Client: My target is an HD domain-containing protein from Alphaproteobacteria: MAEHSLLVEKIFTNLNPNIDAKWQLMALLHDAPEYVIGDMISPVKAAIGTGYEALDLRLTEAIHRRFGLPAQTPSLIKKAIKAADVISAWLEAVQIAGFSQDEANKYFGKHEAALLKQFDIKLRPPKPVREDFITRAAILCARLN

My starting minibinder is: WRRRRRRRFKRFFQLIMKRIRKRMQKNGFSDEEINYTMYDMQKLVDIFLRELEDVDDEDEVENAVRKIARKLIRLAFRA

Predicted starting complex, target first:
């Protein structure tokens, strides 16, 4: 999850240059509730199940408060994070899971080729990914005010 | 027809898992990390194929395939 979270924030920042650090941090943290929900419920049930939207929302708000962020994500920021997330899904499908571009387009939409070419993803072992996540979060936290 | 659909998705997800395994190997994951990840992925696929067995709505099937493919990739990121 940390690698995915880093990718989504990277795409979000690319699409929204000069955006406030608190929105970048919200993008970085967007999947944090999934870590908590997965620990409480088997990963298989969390991956398939529906009906956890209220819990996800409550966890998101609690996580935001712990980081000194507004509890709620404004709708425009939600849309911007979602746009980045869909692009990340395309990139992950092609670059990690080996989907053809036609398959990725079918499931995750078409995106500008010039944009997609800017991101090169690889799977990394957990330790360096966790270190990068902590470093990025600390940078963004230091820029809150 | 359901049996053909089940075999088709089984092959599709097995190809995804094979490709992810190769990428984990290339990027320096240990055999233990890879084996854990493949085990978790296989359990997810088995449950998914069972739950899809009785689904007739093509849009619902397609949405489920999309969600499971994403979850398989995310399991690799958790290793």
């Amino acid at each position: 999850m940390a690698e995915h979270s880093l990718l989504v924030e990277k795409i979000f920042t690319n699409l929204n240059p000069n955006i406030d650090a608190k929105w970048q941090l919200m993008a970085l943290l967007h999947d944090a509730p999934e870590y908590v929900i997965g620990d409480m419920i088997s990963p298989v049930k969390a991956a398939i199940g529906t009906g956890y939207e209220a819990l996800d929302l409550r966890l998101t708000e609690a996580i935001h408060r712990r980081f000194g962020l507004p509890a709620q994500t404004p709708s425009l920021i939600k849309k911007a994070i979602k746009a980045a997330d869909v692009i990340s899904a395309w990139l992950e499908a092609v670059q990690i899971a080996g989907f053809s571009q036609d398959e990725a387009n079918k499931y995750f939409g078409k995106h500008e080729a010039a944009l997609l070419k800017q991101f090169d993803i690889k799977l990394r072992p957990p330790k360096p990914v966790r270190e990068d996540f902590i470093t990025r979060a600390a940078i963004l936290c230091a820029r809150l005010n | 027809w359901r049996r053909r659909r089940r075999r088709r998705f089984k092959r599709f997800f097995q190809l995804i898992m094979k490709r992810i395994r190769k990428r984990m190997q290339k990027n320096g994951f240990s055999d233990e990390e890879i084996n854990y990840t493949m085990y978790d992925m296989q359990k997810l696929v088995d449950i998914f194929l069972r739950e899809l067995e009785d689904v007739d709505d093509e849009d619902e099937v397609e949405n489920a395939v999309r969600k499971i493919a994403r979850k398989l990739i995310r399991l690799a990121f958790r290793a």

Consultant: Every structure and binding outcome here is predicted by computer, not measured.

Client: Would you expect Phe29→Asp/Arg74→Asn to loosen the binder's hold? Phe29 rests on target Leu123, Arg124 and Pro125. Arg74 touches target Met1, hydrogen-bonds to His4, and forms salt bridges with Asp31, Glu34 and Asp85.

Consultant: Yes, the predicted hold loosens greatly, and no reliable pose remains. Short, neutral asparagine probably cannot satisfy that acidic cluster, while aspartate gives up an aromatic surface. Either mutation could be responsible.

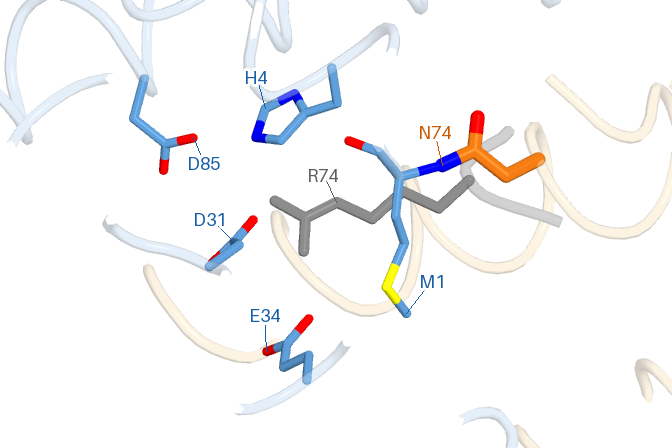
Binder Arg74→Asn, old side chain gray and new orange, with target Met1, His4, Asp31, Glu34 and Asp85 in blue. The close-ups each come from a single predicted structure, whose polar contacts are dashed; only those that persist from model to model count as bonds in the text.

Client: Binder Ala69 grazes target Phe99, and Ile73 sits against target Glu92, Ala93 and Ala97. If I introduce Ala69→Phe/Ile73→Gly, does binding go down?

Consultant: Yes, predicted binding drops sharply, and the binder's placement becomes uncertain. Glycine removes a packing side chain and may destabilize the third helix, while phenylalanine may crowd the interface.

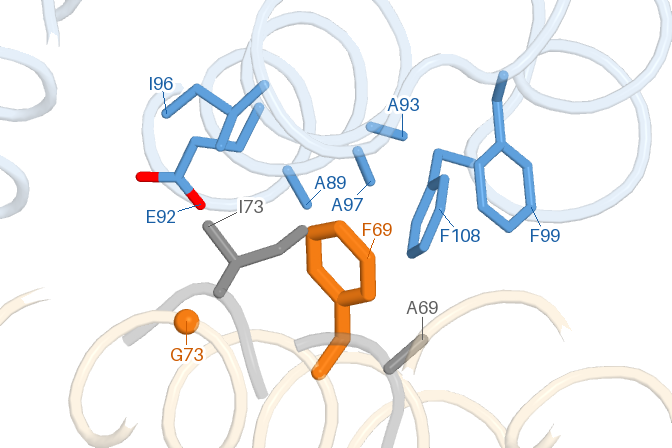
Binder Ala69→Phe/Ile73→Gly, with target residues including Glu92, Ala93, Ala97 and Phe99.

Client: In the binder's first helix, Arg23 hydrogen-bonds to the backbone of target Gln95 and Ile96. Binder Lys67 has no lasting contact. Up, down, or flat: binding after Arg23→Glu/Lys67→Gln?

Consultant: Flat, as modelled. Glu23 lies against target Ile96 and Leu123, and Gln67 meets target Ala47. New packing, including some on target Pro43 and Val44, may offset the lost hydrogen bonds.

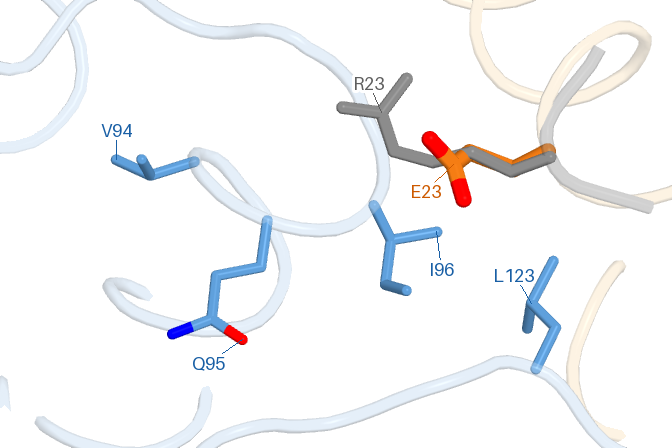
Binder Arg23→Glu, with target Val94, Gln95, Ile96 and Leu123.

Client: Does Arg23→Lys alone, replacing that same hydrogen-bonding arginine, sacrifice binding strength?

Consultant: No, predicted strength is preserved. Lysine keeps the bond to target Gln95 and still leans on Ile96, so the bond to Ile96 appears dispensable.

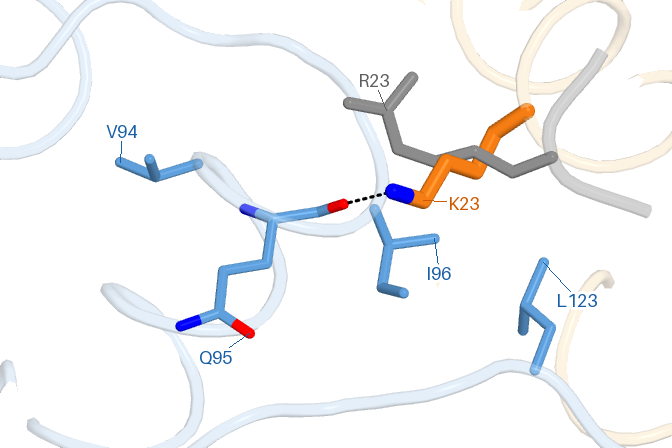
Binder Arg23→Lys, with target Val94, Gln95, Ile96 and Leu123.

Client: Binder Arg66 lies against target Tyr107 and Phe108. Would you expect Arg66→Lys to loosen the hold?

Consultant: No, the computed hold is about unchanged. Lysine only brushes target Tyr107, but the binder's second helix gains contacts with target Ser42, Pro43 and Val44, which may compensate.

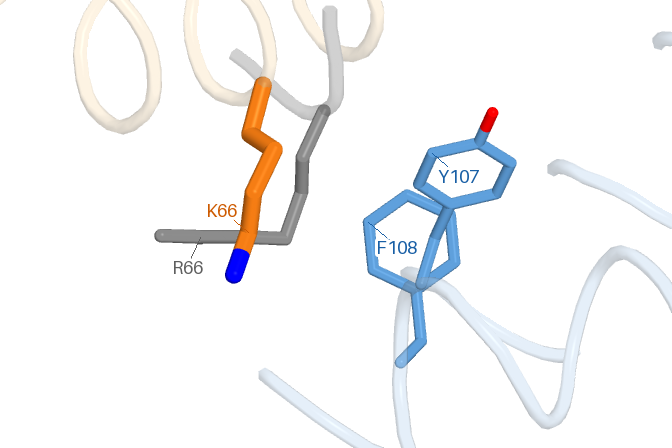
Binder Arg66→Lys, with target Tyr107 and Phe108.

Client: Binder Ile47 touches target Val44, while Arg70 forms a salt bridge with target Asp85 and rests on Ala89 and Phe108. If I introduce Ile47→Val/Arg70→Tyr, does binding go down?

Consultant: Yes, it drops in the prediction, leaving no dependable pose. Losing the charge partner for target Asp85 is a plausible cause, though the smaller valine may contribute.

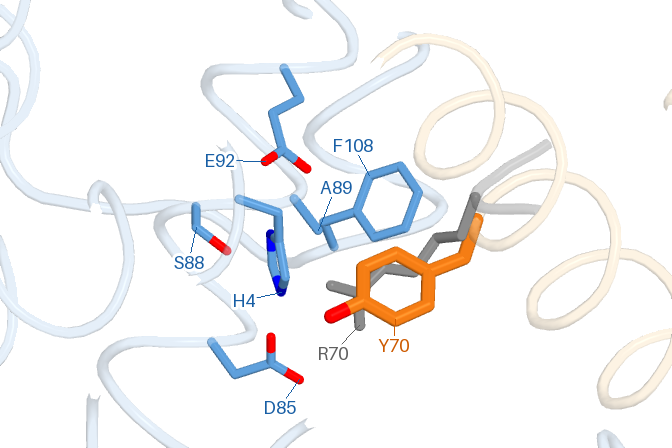
Binder Arg70→Tyr, with target residues including Asp85, Ala89 and Phe108.

Client: Binder Arg19 covers target Ala97 and Gly98, hydrogen-bonding to the glycine's backbone. Up, down, or flat after Arg19→His?

Consultant: Far down, by prediction, with no trustworthy placement. A short, rigid ring may fit this turn of the target poorly compared with a flexible side chain. The starting design remains the running best.

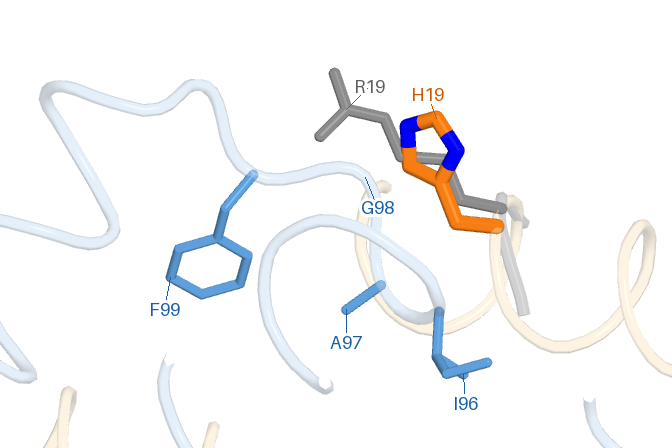
Binder Arg19→His laid onto the earlier design's pose, with target Ile96, Ala97, Gly98 and Phe99.

Client: Ala64, in the binder's third helix, has no steady target contact. Does Ala64→Phe sacrifice binding strength?

Consultant: No, predicted strength improves, making this the running best. Phe64 has no steady contact either. Elsewhere, binder Lys71 gains a hydrogen bond to the backbone of target Met40 and some packing is lost, but the contacts don't clearly explain the gain.

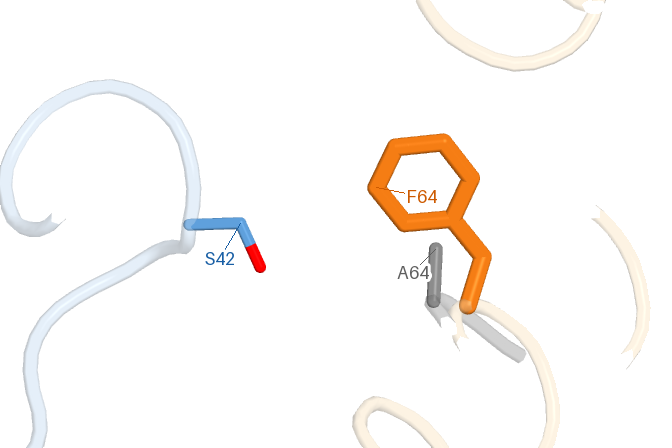
Binder Ala64→Phe, with target Ser42.

Client: Binder Arg19 still bonds to target Gly98. Binder Glu62 touches target Tyr107 and forms a salt bridge with Lys106. Would you expect Arg19→Gln/Glu62→His to loosen the hold?

Consultant: No, the modelled hold tightens, and both mutations carry forward. Gln19 lies over target Ala97 and Gly98. His62 touches target Lys106 and Tyr107, hydrogen-bonding to the lysine's backbone. Flexible glutamine may fit where histidine did not at position 19, but neither mutation can take sole credit.

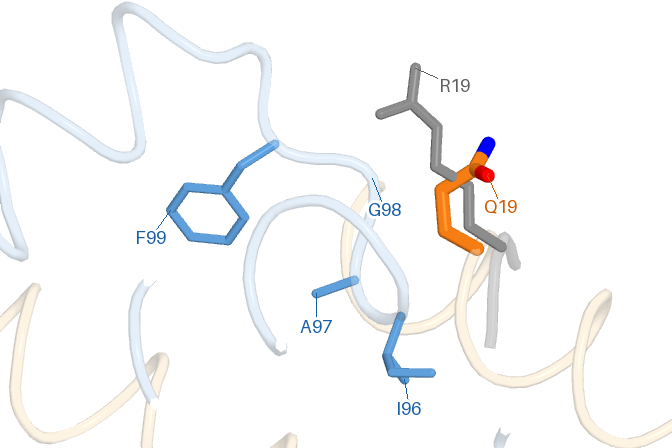
Binder Arg19→Gln, with target Ile96, Ala97, Gly98 and Phe99.

Client: Binder Arg23 bonds to the backbone of target Gln95 and Ile96, and Ala69 now rests on target Phe99. If I introduce Arg23→Lys/Ala69→Ile, does binding go down?

Consultant: No, predicted binding goes up, and both join the running best. Lys23 bonds to target Gln95 and touches Ile96 and Leu123. Ile69 reaches target Phe99, Tyr107 and Phe108. Filling that aromatic patch is the likelier cause, since Arg23→Lys alone is neutral, albeit in the starting design.

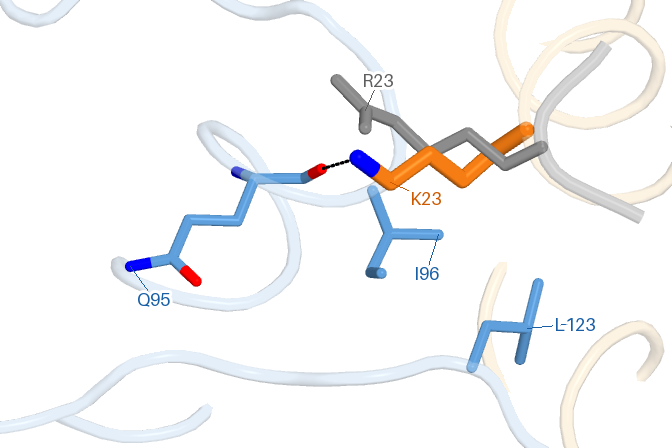
Binder Arg23→Lys, with target Gln95, Ile96 and Leu123.

Client: Binder Ile47 now touches target Pro43, and Arg78, in the binder's tail, touches target Met1. Up, down, or flat after Ile47→Glu/Arg78→Gln?

Consultant: Flat in the prediction, so neither is kept. Glu47 has no stable partner, and Gln78 only skims target Met1 and Pro126. The old contacts probably contribute little.

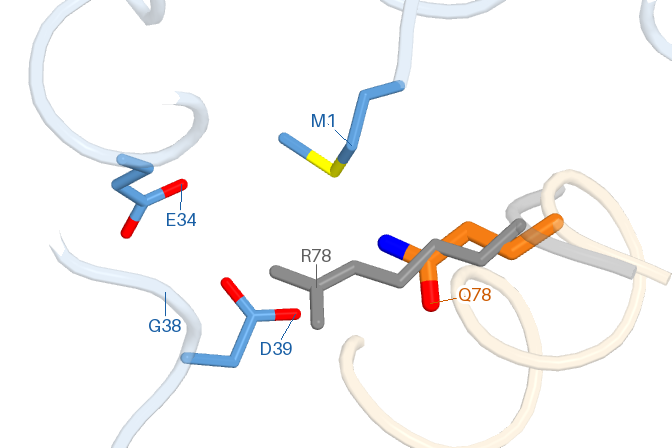
Binder Arg78→Gln, with target Met1, Glu34, Gly38 and Asp39.

Client: Asn27, late in the binder's first helix, sits against target Leu123. Does Asn27→Asp sacrifice binding strength?

Consultant: No, computed strength improves, and this becomes the running best. Asp27 touches target Lys122 and Leu123 and hydrogen-bonds to the leucine's backbone. Binder Lys23 shifts its hydrogen bond from target Gln95 to Ile121. A carboxylate accepts backbone hydrogen bonds well, and the target's nearby lysine may favor its negative charge.

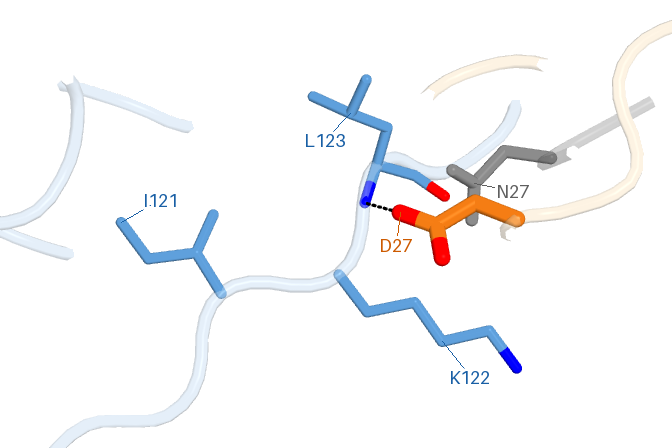
Binder Asn27→Asp, with target Ile121, Lys122 and Leu123.

Client: Binder Ile16 leans on target Phe99, while binder Phe48 lacks a consistent contact. Would you expect Ile16→Phe/Phe48→Met to loosen the hold?

Consultant: Yes, the predicted hold loosens greatly. Phe16 still meets target Phe99, and Met48 grazes target Ser42, but the binder's C-terminal end loses contacts with target Met1, His4 and Pro126. A rigid ring at 16 might shift the binder, or methionine might alter its internal packing; this step cannot separate them.

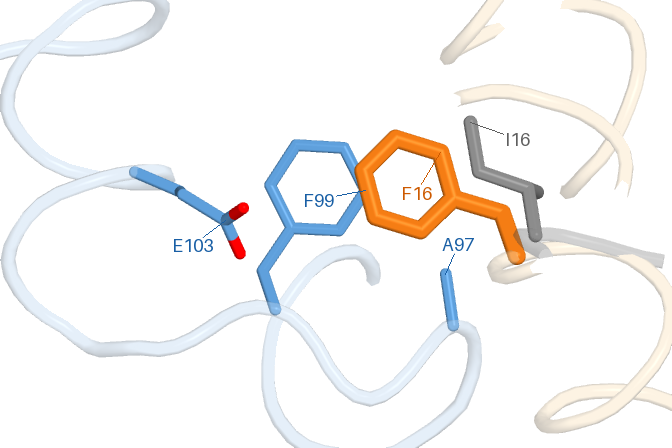
Binder Ile16→Phe, with target Ala97, Phe99 and Glu103.

Client: In the running best, Ile47 has no steady target contact. If I introduce Ile47→Arg, does binding go down?

Consultant: No, predicted binding holds steady. Arginine reaches target Ile41, apparently too peripheral a contact to matter, and is not kept.

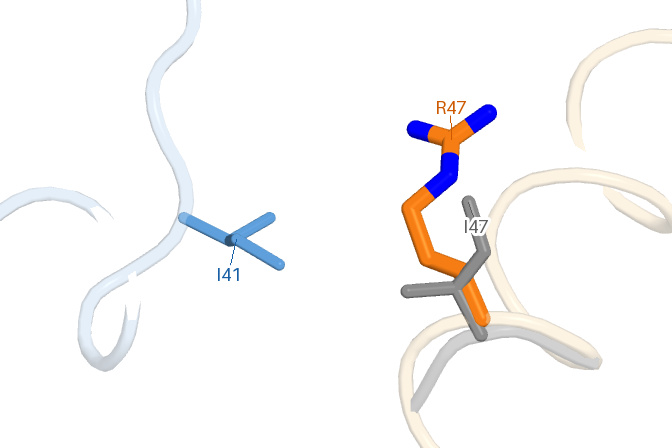
Binder Ile47→Arg, with target Ile41.

Client: Binder Val65 sits against target Tyr107. Up, down, or flat after Val65→Tyr?

Consultant: Down, as modelled. Tyr65 still touches target Tyr107, but binder Phe12 loses that ring, His62 loses its bond to target Lys106, and Ile73 leaves target Ala93. The larger side chain probably disturbs a close fit.

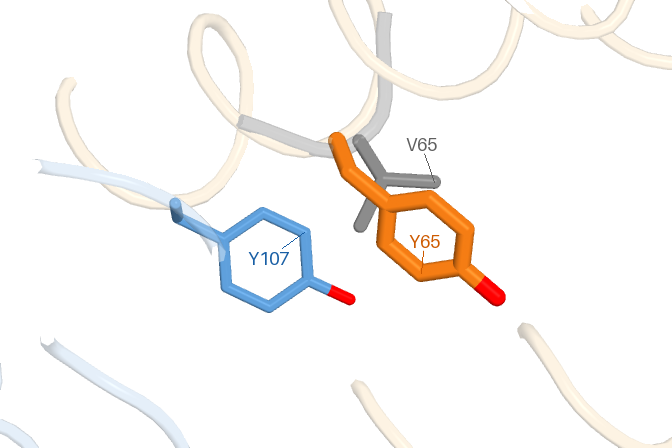
Binder Val65→Tyr, with target Tyr107.

Client: Back at the binder's unengaged Ile47, does Ile47→Lys sacrifice binding strength?

Consultant: No, predicted strength is preserved, though a few contacts elsewhere slip. Lysine just brushes target Ile41. With either charge tolerated, position 47 seems to matter little.

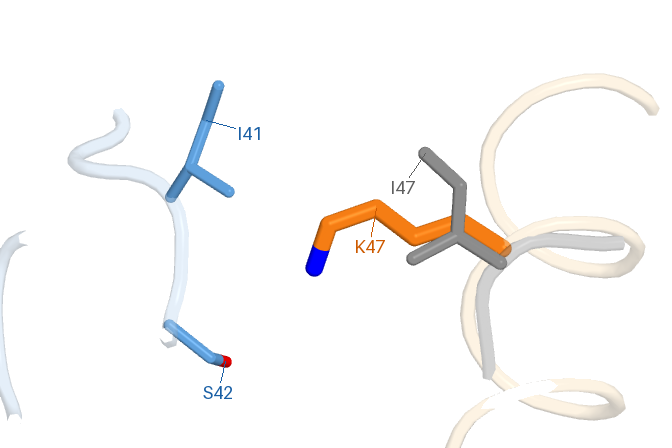
Binder Ile47→Lys, with target Ile41 and Ser42.

Client: Binder Lys67 also lacks a lasting partner. Would you expect Lys67→Arg to loosen the hold?

Consultant: No, the computed hold is much the same. Arginine finds no steady partner either, and keeping the charge probably makes this a mild swap. The running best stands.

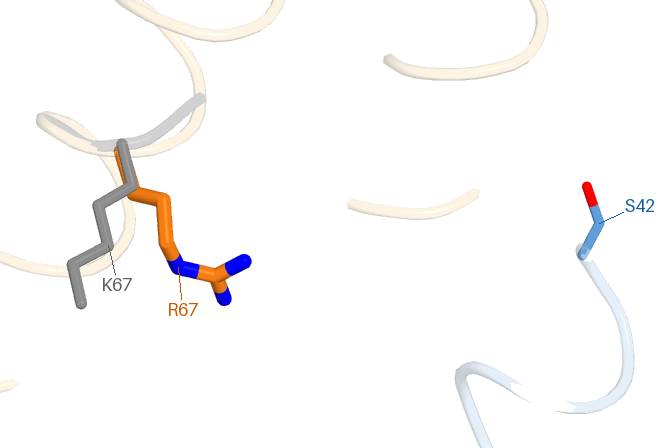
Binder Lys67→Arg, with target Ser42.

Client: If I introduce Ile16→Arg, replacing the isoleucine against target Phe99, does binding go down?

Consultant: No, it holds steady in the prediction. Arg16 still touches target Phe99, hydrogen-bonds to the backbone of Ala97 and Gly98, and forms a salt bridge with Glu103. The cost of ordering a flexible, charged group and stripping away its water may cancel those gains.

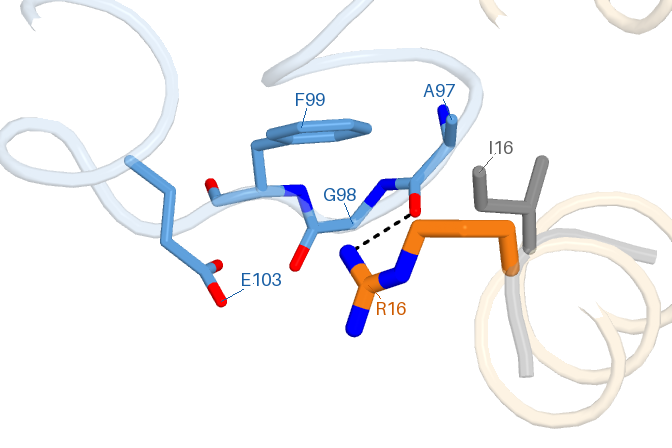
Binder Ile16→Arg, with target Ala97, Gly98, Phe99 and Glu103.

Client: Which design is best overall?

Consultant: The one carrying Arg19→Gln/Arg23→Lys/Asn27→Asp/Glu62→His/Ala64→Phe/Ala69→Ile, with a confidently modelled interface and far better predicted binding than the start: WRRRRRRRFKRFFQLIMKQIRKKMQKDGFSDEEINYTMYDMQKLVDIFLRELEDVDDEDEVHNFVRKIIRKLIRLAFRA

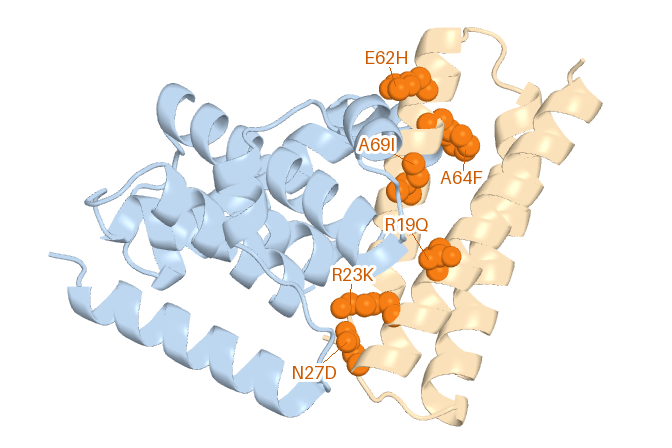
The final complex, target pale blue and binder pale orange, with side chains that differ from the start as orange spheres.

Client: What does this target want from a binder?

Consultant: The predictions favor a third helix combining positive charge with aliphatic packing. Binder Arg70 and Arg74 pair with target Asp85, Asp31 and Glu34. Ile69 fills the patch formed by target Phe99, Tyr107 and Phe108, while Ile73 covers target Ala93, Ile96 and Ala97. The binder's Phe29 and Phe77 both lie against target Leu123. These roles are inferred from contacts and paired mutations, so their individual weights are uncertain.

Around that core, the predictions favor polar groups that reach target backbone: Asp27 most clearly, with Lys23 and His62 alongside. They also favor a flexible side chain at binder position 19, compact valine at 65 and, for unclear reasons, phenylalanine at 64. Positions 47 and 67 tolerate several substitutions without benefit.

They disfavor histidine at 19, tyrosine at 65, Ile16→Phe/Phe48→Met, and the pairs that remove Arg70, Ile73 or Arg74. Avoid assuming that more bulk or more hydrogen bonds will raise predicted binding; a new side chain also has to leave its neighbors well seated.